Biochemist: The target is a FeoA-like domain protein from Bacillaceae, from a family associated with ferrous iron transport.

Its sequence is: MTLTELKEGESAYITTLEGVQQLVKKRLLHIGLDEGSYVTLHRILPIGGPCLLECSGQMIGIRRKDARKIKVKKI

The starting 92-residue minibinder is: MSKEEKIISNVMEDIFELVEQNMDADDILDYVMKRVKKEKFDSRMLKLFRSVLKEHIDDLEEIKEKSEFFRRFYNALELVEKRIEELLKERQ

Co-folded model of the target and the binder:
Amino acid sequence: MTLTELKEGESAYITTLEGVQQLVKKRLLHIGLDEGSYVTLHRILPIGGPCLLECSGQMIGIRRKDARKIKVKKI
Amino acid sequence: MSKEEKIISNVMEDIFELVEQNMDADDILDYVMKRVKKEKFDSRMLKLFRSVLKEHIDDLEEIKEKSEFFRRFYNALELVEKRIEELLKERQ
Repeated sequence: MTLTELKEGESAYITTLEGVQQLVKKRLLHIGLDEGSYVTLHRILPIGGPCLLECSGQMIGIRRKDARKIKVKKI
Repeated sequence: MSKEEKIISNVMEDIFELVEQNMDADDILDYVMKRVKKEKFDSRMLKLFRSVLKEHIDDLEEIKEKSEFFRRFYNALELVEKRIEELLKERQ
């Protein structure tokens, strides 16, 4: 499933970033988000807004178009 | 989504991306205002855009101090919202 298919408050592990553009992947790795990361979907901002994730006690924003390419697995 | 909501959605995505690229808020505002002029936003579109901006600003209020990025994103949206409010007042 993709990151955007989570409901608000649900948690999952990132399984792959292969679908994400290289520049975006580099940015995500820089801020500490990688394959195997445990994330919680905090909120999806309305109309054109980013997905807000909690990871390792930090809040991270990801564009919806990039989040659609991030695969996750719920526990 | 309506055609108007799709256009606004794209503008909101662009604001986020420009903040990611470290563009300052004044340059982001200039970009947005050029886009508003190009897309020929009428009063209905401006009111919808203002509503979307306010909703984003409200949702970011709790997290704007959690990082420099979120503070910059919040500030850019607030600056744009203020300018859209001014435009709406000018058209009354």

Where do they meet?

Structural biologist: Binder helices 1 and 3 flank the target loop from L45 to P50, while helix 4 reaches a hydrophobic strand surface around target L52 and M59. Target R27, R43 and R63 add positive charge around the site. The structures are computed rather than measured, so every effect on binding is a prediction.

Biochemist: The first trial makes binder substitutions E55W, H56W and F70Y. E55 touches target P46, H56 contacts L45 and hydrogen-bonds to the P46 backbone, and F70 covers target L52, M59 and I60. Does this improve or worsen binding?

Structural biologist: It worsens predicted binding. No reliable pose emerges; three larger side chains may crowd the interface, but their effects cannot be separated.

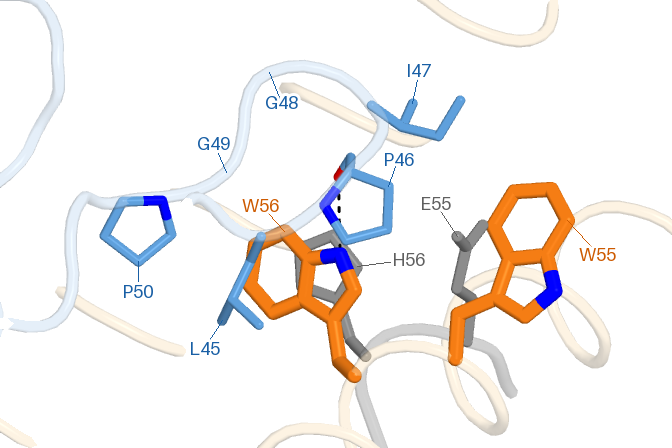
H56W and E55W beside target L45 to P50, with old side chains gray, new ones orange and target residues blue. These views use one predicted model apiece and draw its polar contacts as dashes; the description keeps to bonds found in a majority of the models.

Biochemist: I63 and F70 share target L52 and M59, and F73 rests on target P50. Is I63R with F70V and F73W a downgrade?

Structural biologist: Yes, a predicted downgrade, with the placement uncertain. Adding charge and removing a ring plausibly suits that hydrophobic patch poorly.

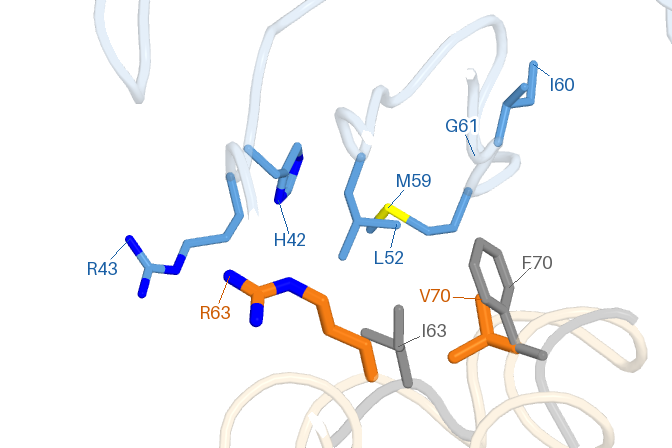
I63R and F70V near target L52, M59 and I60.

Biochemist: Take F16S, V52F and H56Y. F16 lies against target P50, G61 and R63, V52 against I47, and H56 against L45 and P46. Does this variant bind more tightly or more loosely?

Structural biologist: More loosely in the model, which finds no dependable pose. Serine may leave a gap while the larger rings crowd the target loop.

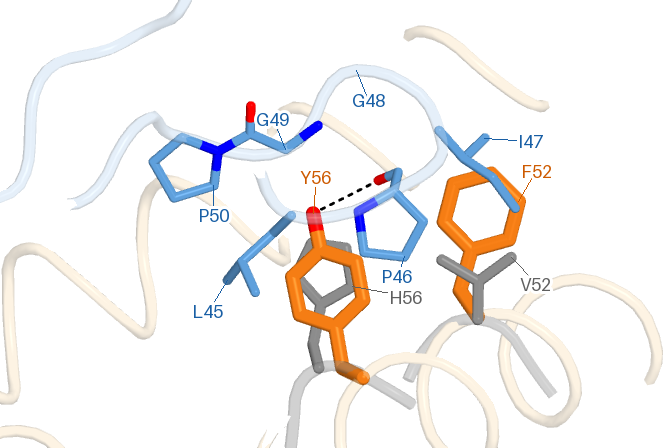
H56Y and V52F along target L45 to P50.

Biochemist: M12 touches target G48, D59 forms a salt bridge with target R43, and I63 meets target L52 and M59. Pick the word for M12P, D59E and I63M together: stronger or weaker?

Structural biologist: Weaker, by prediction. The pose is unresolved, though proline lacks a backbone amide hydrogen and could disrupt helix 1.

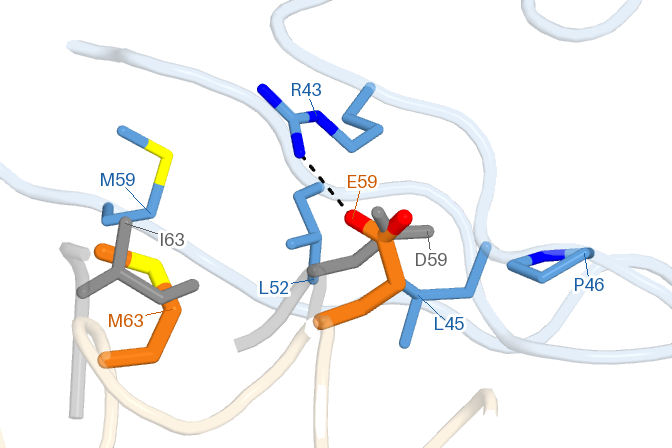
D59E and I63M near target R43, L52 and M59.

Biochemist: Does M12D alone, changing that contact with target G48, tighten or loosen the complex?

Structural biologist: It loosens the modelled complex and leaves no trustworthy pose. A carboxylate is probably costly to bury against glycine backbone where methionine fits.

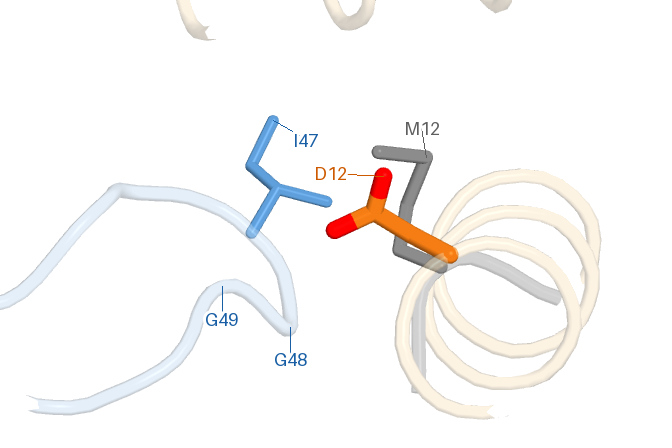
M12D beside target I47, G48 and G49.

Biochemist: Next come E17D, D42T and K66R. E17 pairs with target R63, D42 has no steady contact, and K66 leans on target M59. Is this a weaker or stronger partner?

Structural biologist: Stronger, as computed, so it becomes the working design. Binder R66, in a loop, keeps M59 and adds a salt bridge to target E54 and a hydrogen bond to the G57 backbone. D17 still pairs with target R63, now joined by binder E20. Arginine's branched, hydrogen-donating tip may explain the gain, though it is not tested alone.

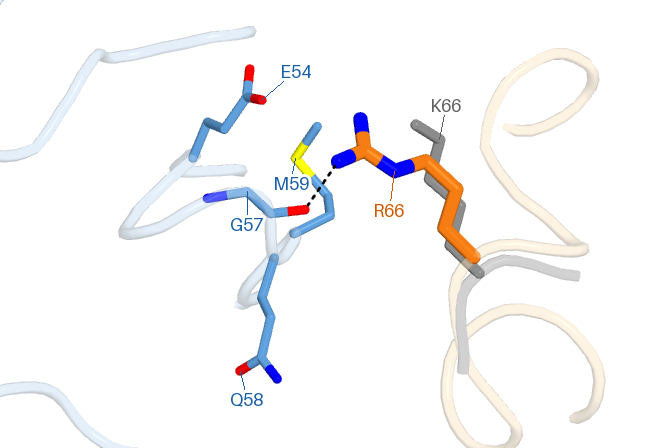
K66R with target E54, G57 and M59.

Biochemist: F16 covers target P50, E20 pairs with target R27 and R63, and H56 bonds to the target's P46 backbone. Do F16H, E20D and H56L improve or worsen binding?

Structural biologist: They worsen predicted binding greatly, and no convincing pose remains. Leucine's side chain cannot hydrogen-bond, and histidine is more polar than phenylalanine; either could contribute.

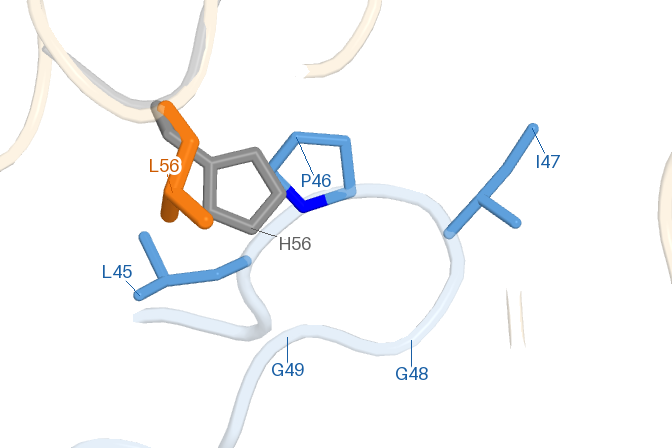
H56L beside target L45, P46 and G49.

Biochemist: S9, on helix 1, touches target I47 and hydrogen-bonds to the G48 backbone. Should S9F count as a downgrade?

Structural biologist: Yes, a large predicted downgrade. The model cannot place the binder reliably, probably because a phenyl ring has no room so near the loop.

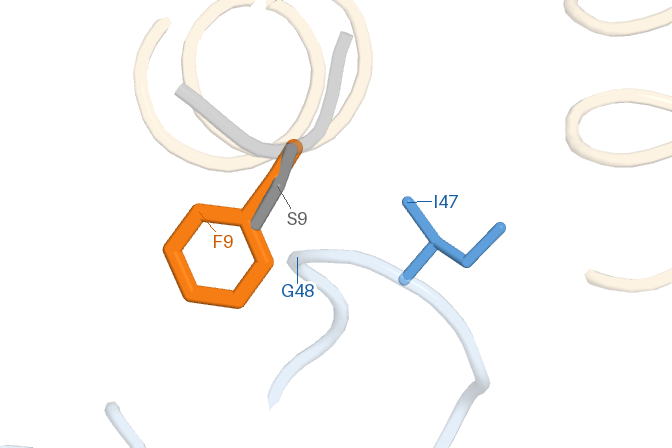
S9F next to target I47 and G48.

Biochemist: Consider E5D, E20K and H56W. E5 touches target I47, E20 pairs with R27 and R63, and H56 contacts L45, P46 and G49. Is binding tighter or looser?

Structural biologist: Looser, the model suggests. W56 keeps the backbone bond and adds target P50, but D5 only grazes I47 and K20 puts positive charge beside target R27. Binder S9, M12 and E13 all lose target G48. Repulsion and a disturbed loop fit may outweigh the added packing.

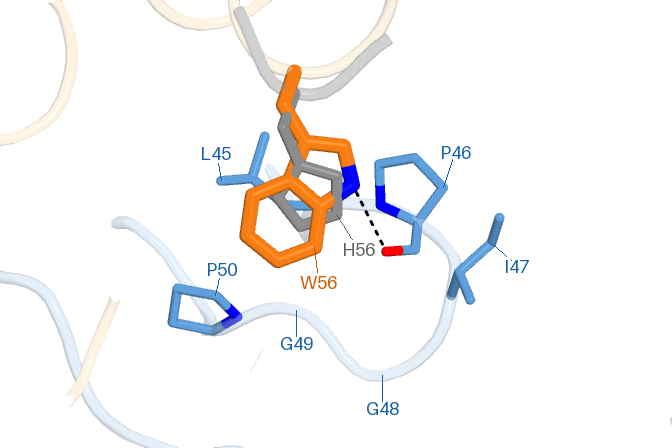
H56W against target L45 to P50.

Biochemist: H56 holds the target loop, D59 pairs with target R43, and I63 covers target L52 and M59. With H56M, D59W and I63F, is binding stronger or weaker?

Structural biologist: Weaker in the prediction, and the pose shifts. M56 loses the P46 backbone bond, W59 trades its salt bridge for broader packing, and F63 retains only M59. Binder S9 also leaves the loop. Extra hydrophobic surface seems a poor replacement for those directional bonds.

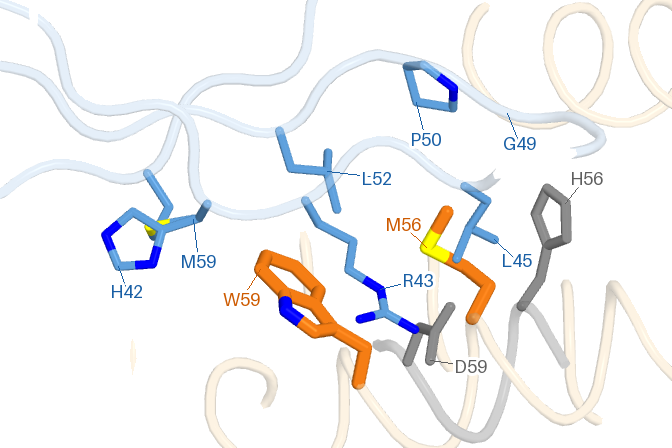
H56M and D59W near target H42, R43, L45 and L52.

Biochemist: Now E20D, R66H and F70L. E20 pairs with target R27 and R63, R66 engages E54, G57 and M59, and F70 spans L52, M59 and I60. Does the complex tighten or loosen?

Structural biologist: The computed complex loosens. D20 keeps only R27, H66 scarcely reaches M59, and L70 contacts M59 alone. The smaller side chains probably fall short of their partners.

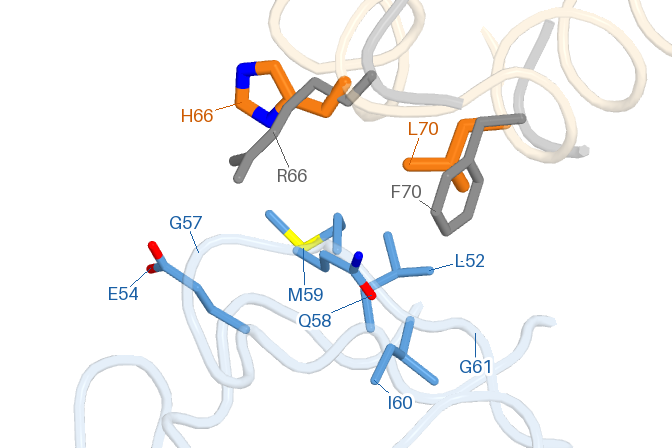
F70L and R66H near target L52, E54, G57 and M59.

Biochemist: F73, on helix 4, rests on target P50. Does F73Y make a weaker or stronger partner?

Structural biologist: A stronger one by prediction, and it joins the working design. Tyrosine keeps a ring against P50, a pairing that suits proline, but the contacts do not explain the gain.

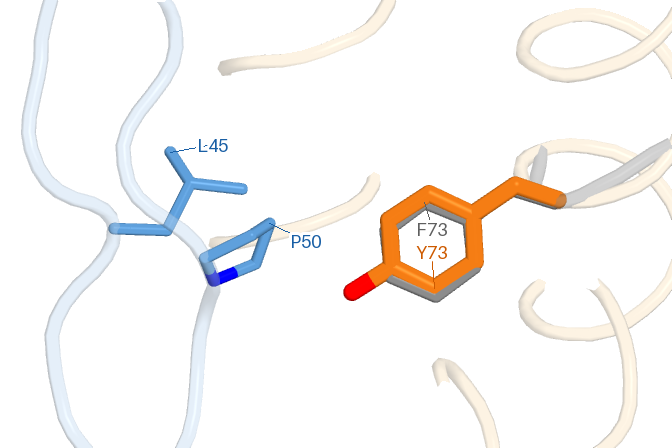
F73Y beside target L45 and P50.

Biochemist: E55 just brushes target P46, H56 bonds to its backbone, and I63 meets target L52 and M59. Do E55Y, H56W and I63V improve or worsen binding?

Structural biologist: They worsen it sharply in the model, with no reliable pose. Bulk beside the loop and reduced packing on the strands are both possible causes.

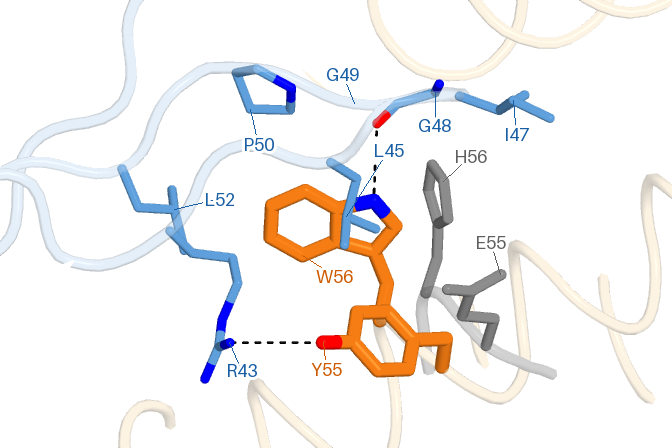
H56W and E55Y near target R43, L45 and I47 to P50.

Biochemist: What about E20D, H56Y and D59Y? E20 pairs with target R27, H56 bonds to P46, and D59 pairs with R43. Is that a downgrade?

Structural biologist: Yes, a steep predicted one. Y56 bonds to the target backbone at G48 and P50, and Y59 to target H42. However, both salt bridges and the P46 bond disappear, and binder S9, E13 and L60 lose loop contacts. The tyrosines seem to gain their contacts at their neighbours' expense.

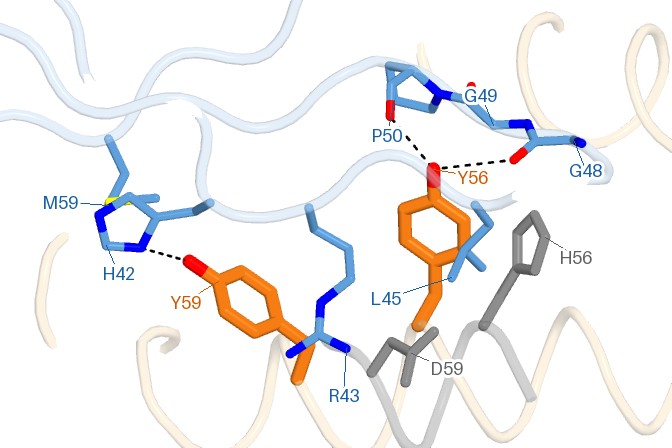
H56Y and D59Y with target H42, R43, G48 and P50.

Biochemist: E13 touches target G48, R66 engages target E54, G57 and M59, and F70 covers the hydrophobic patch. Is binding tighter or looser with E13S, R66S and F70L?

Structural biologist: It is expected to be far looser. The pose is uncertain, but serine is unlikely to replace arginine's reach or charge.

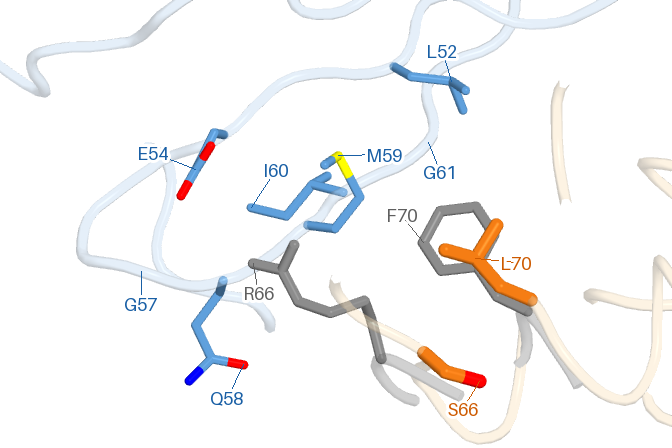
F70L and R66S laid onto the earlier design's pose, near target L52, E54 and M59.

Biochemist: F70Q alone replaces the ring over target L52, M59 and I60. Stronger or weaker?

Structural biologist: Much weaker, as predicted, and without a settled pose. A polar amide probably cannot cover this patch as phenylalanine does.

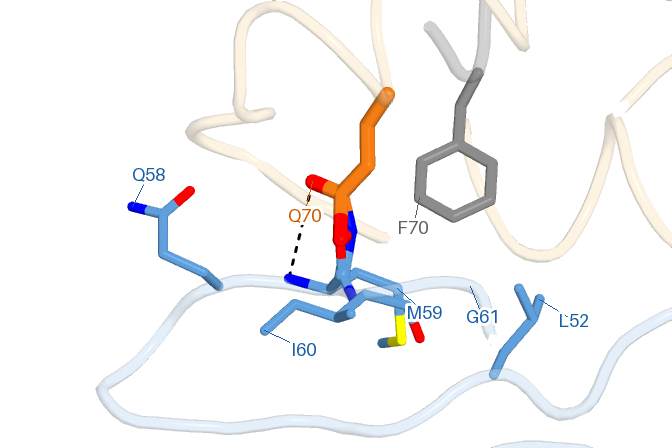
F70Q beside target L52, M59 and I60.

Biochemist: S9 touches target I47 and bonds to G48, E20 pairs with target R27, and loop residue E62 hydrogen-bonds to target H42. Do S9A, E20Q and E62D tighten or loosen the complex?

Structural biologist: They tighten the modelled complex, and all are carried forward. A9 keeps I47 without the G48 bond, and Q20 only skims R27 and G61. D62 keeps H42 and takes over the target R43 salt bridge from binder D59, whose backbone now bonds to R43. Binder I63 also gains H42. This rearrangement may outweigh the lost bonds, though no substitution is isolated.

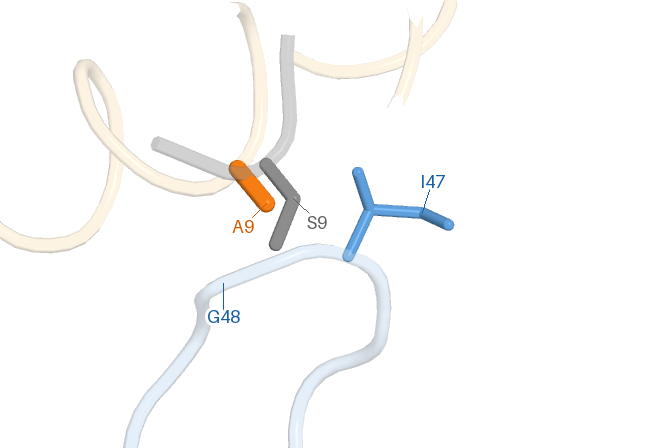
S9A next to target I47 and G48.

Biochemist: K38, on helix 2, has no steady target contact. Is the K38R variant a weaker or stronger partner?

Structural biologist: Apparently neither; predicted binding is about equal, so the working design keeps lysine. Arginine preserves the charge and likewise stays off the target.

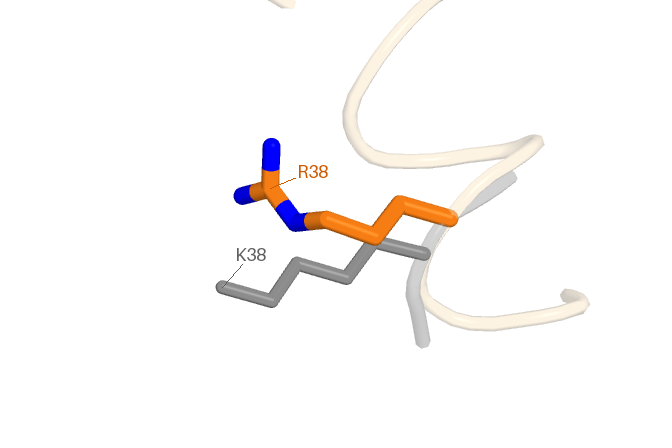
K38R, with no target residue close enough to draw.

Biochemist: V19A, M45E and L77H alter helices 1, 3 and 4, at residues without steady target contacts. Do they improve or worsen binding?

Structural biologist: They improve predicted binding and are kept. None of the new residues engages the target steadily. Binder I8 gains target I47, while E13 loses a backbone bond to target G48 and F70 loses target I60. These contacts offer no clear explanation.

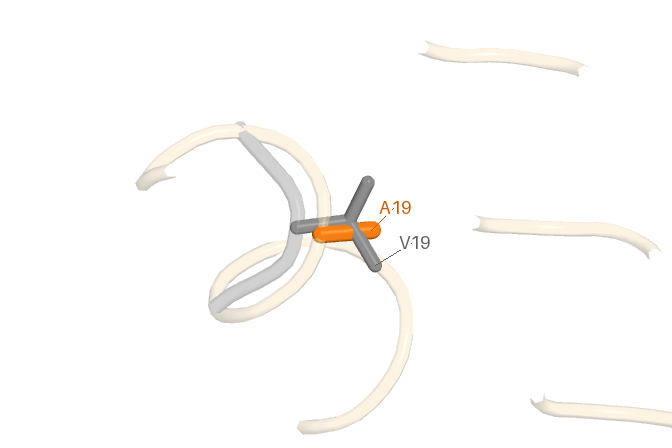
V19A, with no target residue near enough to show.

Biochemist: Which design is best overall?

Structural biologist: The one carrying S9A, E17D, V19A, E20Q, D42T, M45E, E62D, K66R, F73Y and L77H. It is predicted to bind far better than the start, with a confidently modelled interface.

Its sequence is: MSKEEKIIANVMEDIFDLAQQNMDADDILDYVMKRVKKEKFTSRELKLFRSVLKEHIDDLEDIKERSEFFRRYYNAHELVEKRIEELLKERQ

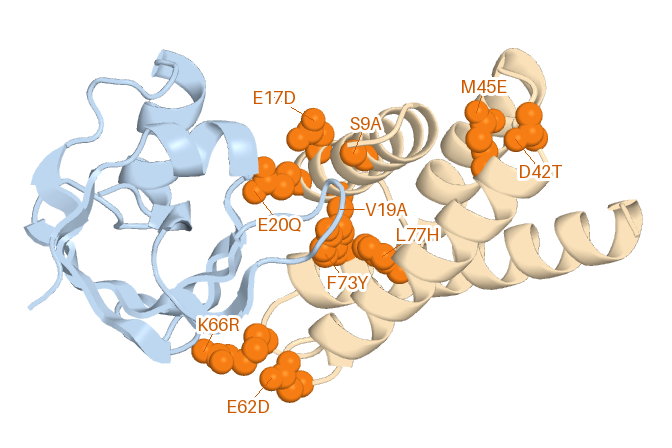
The whole final complex, with the target pale blue, the binder pale orange and side chains that differ from the start as orange spheres.

Biochemist: So what does this target want from a binder?

Structural biologist: The predictions favor a close fit around its L45 to P50 loop: a small residue at binder position 9, methionine at 12, and histidine at 56 bonding to the target's P46 backbone. They favor aromatic rings at binder 16 and 73 against target P50, with tyrosine preferred at 73, and hydrophobic I63 and F70 over target L52 and M59. Around that core, the favored design matches charges: binder D17 with target R63, D62 with R43, and R66 with E54.

The clearest things to avoid, from single substitutions, are bulk at 9, negative charge at 12 and a polar amide at 70. Every replacement of binder H56 also fares worse in the predictions, although always alongside other changes. Be wary of positive charge beside target R27, and of large rings that add contacts while displacing existing ones.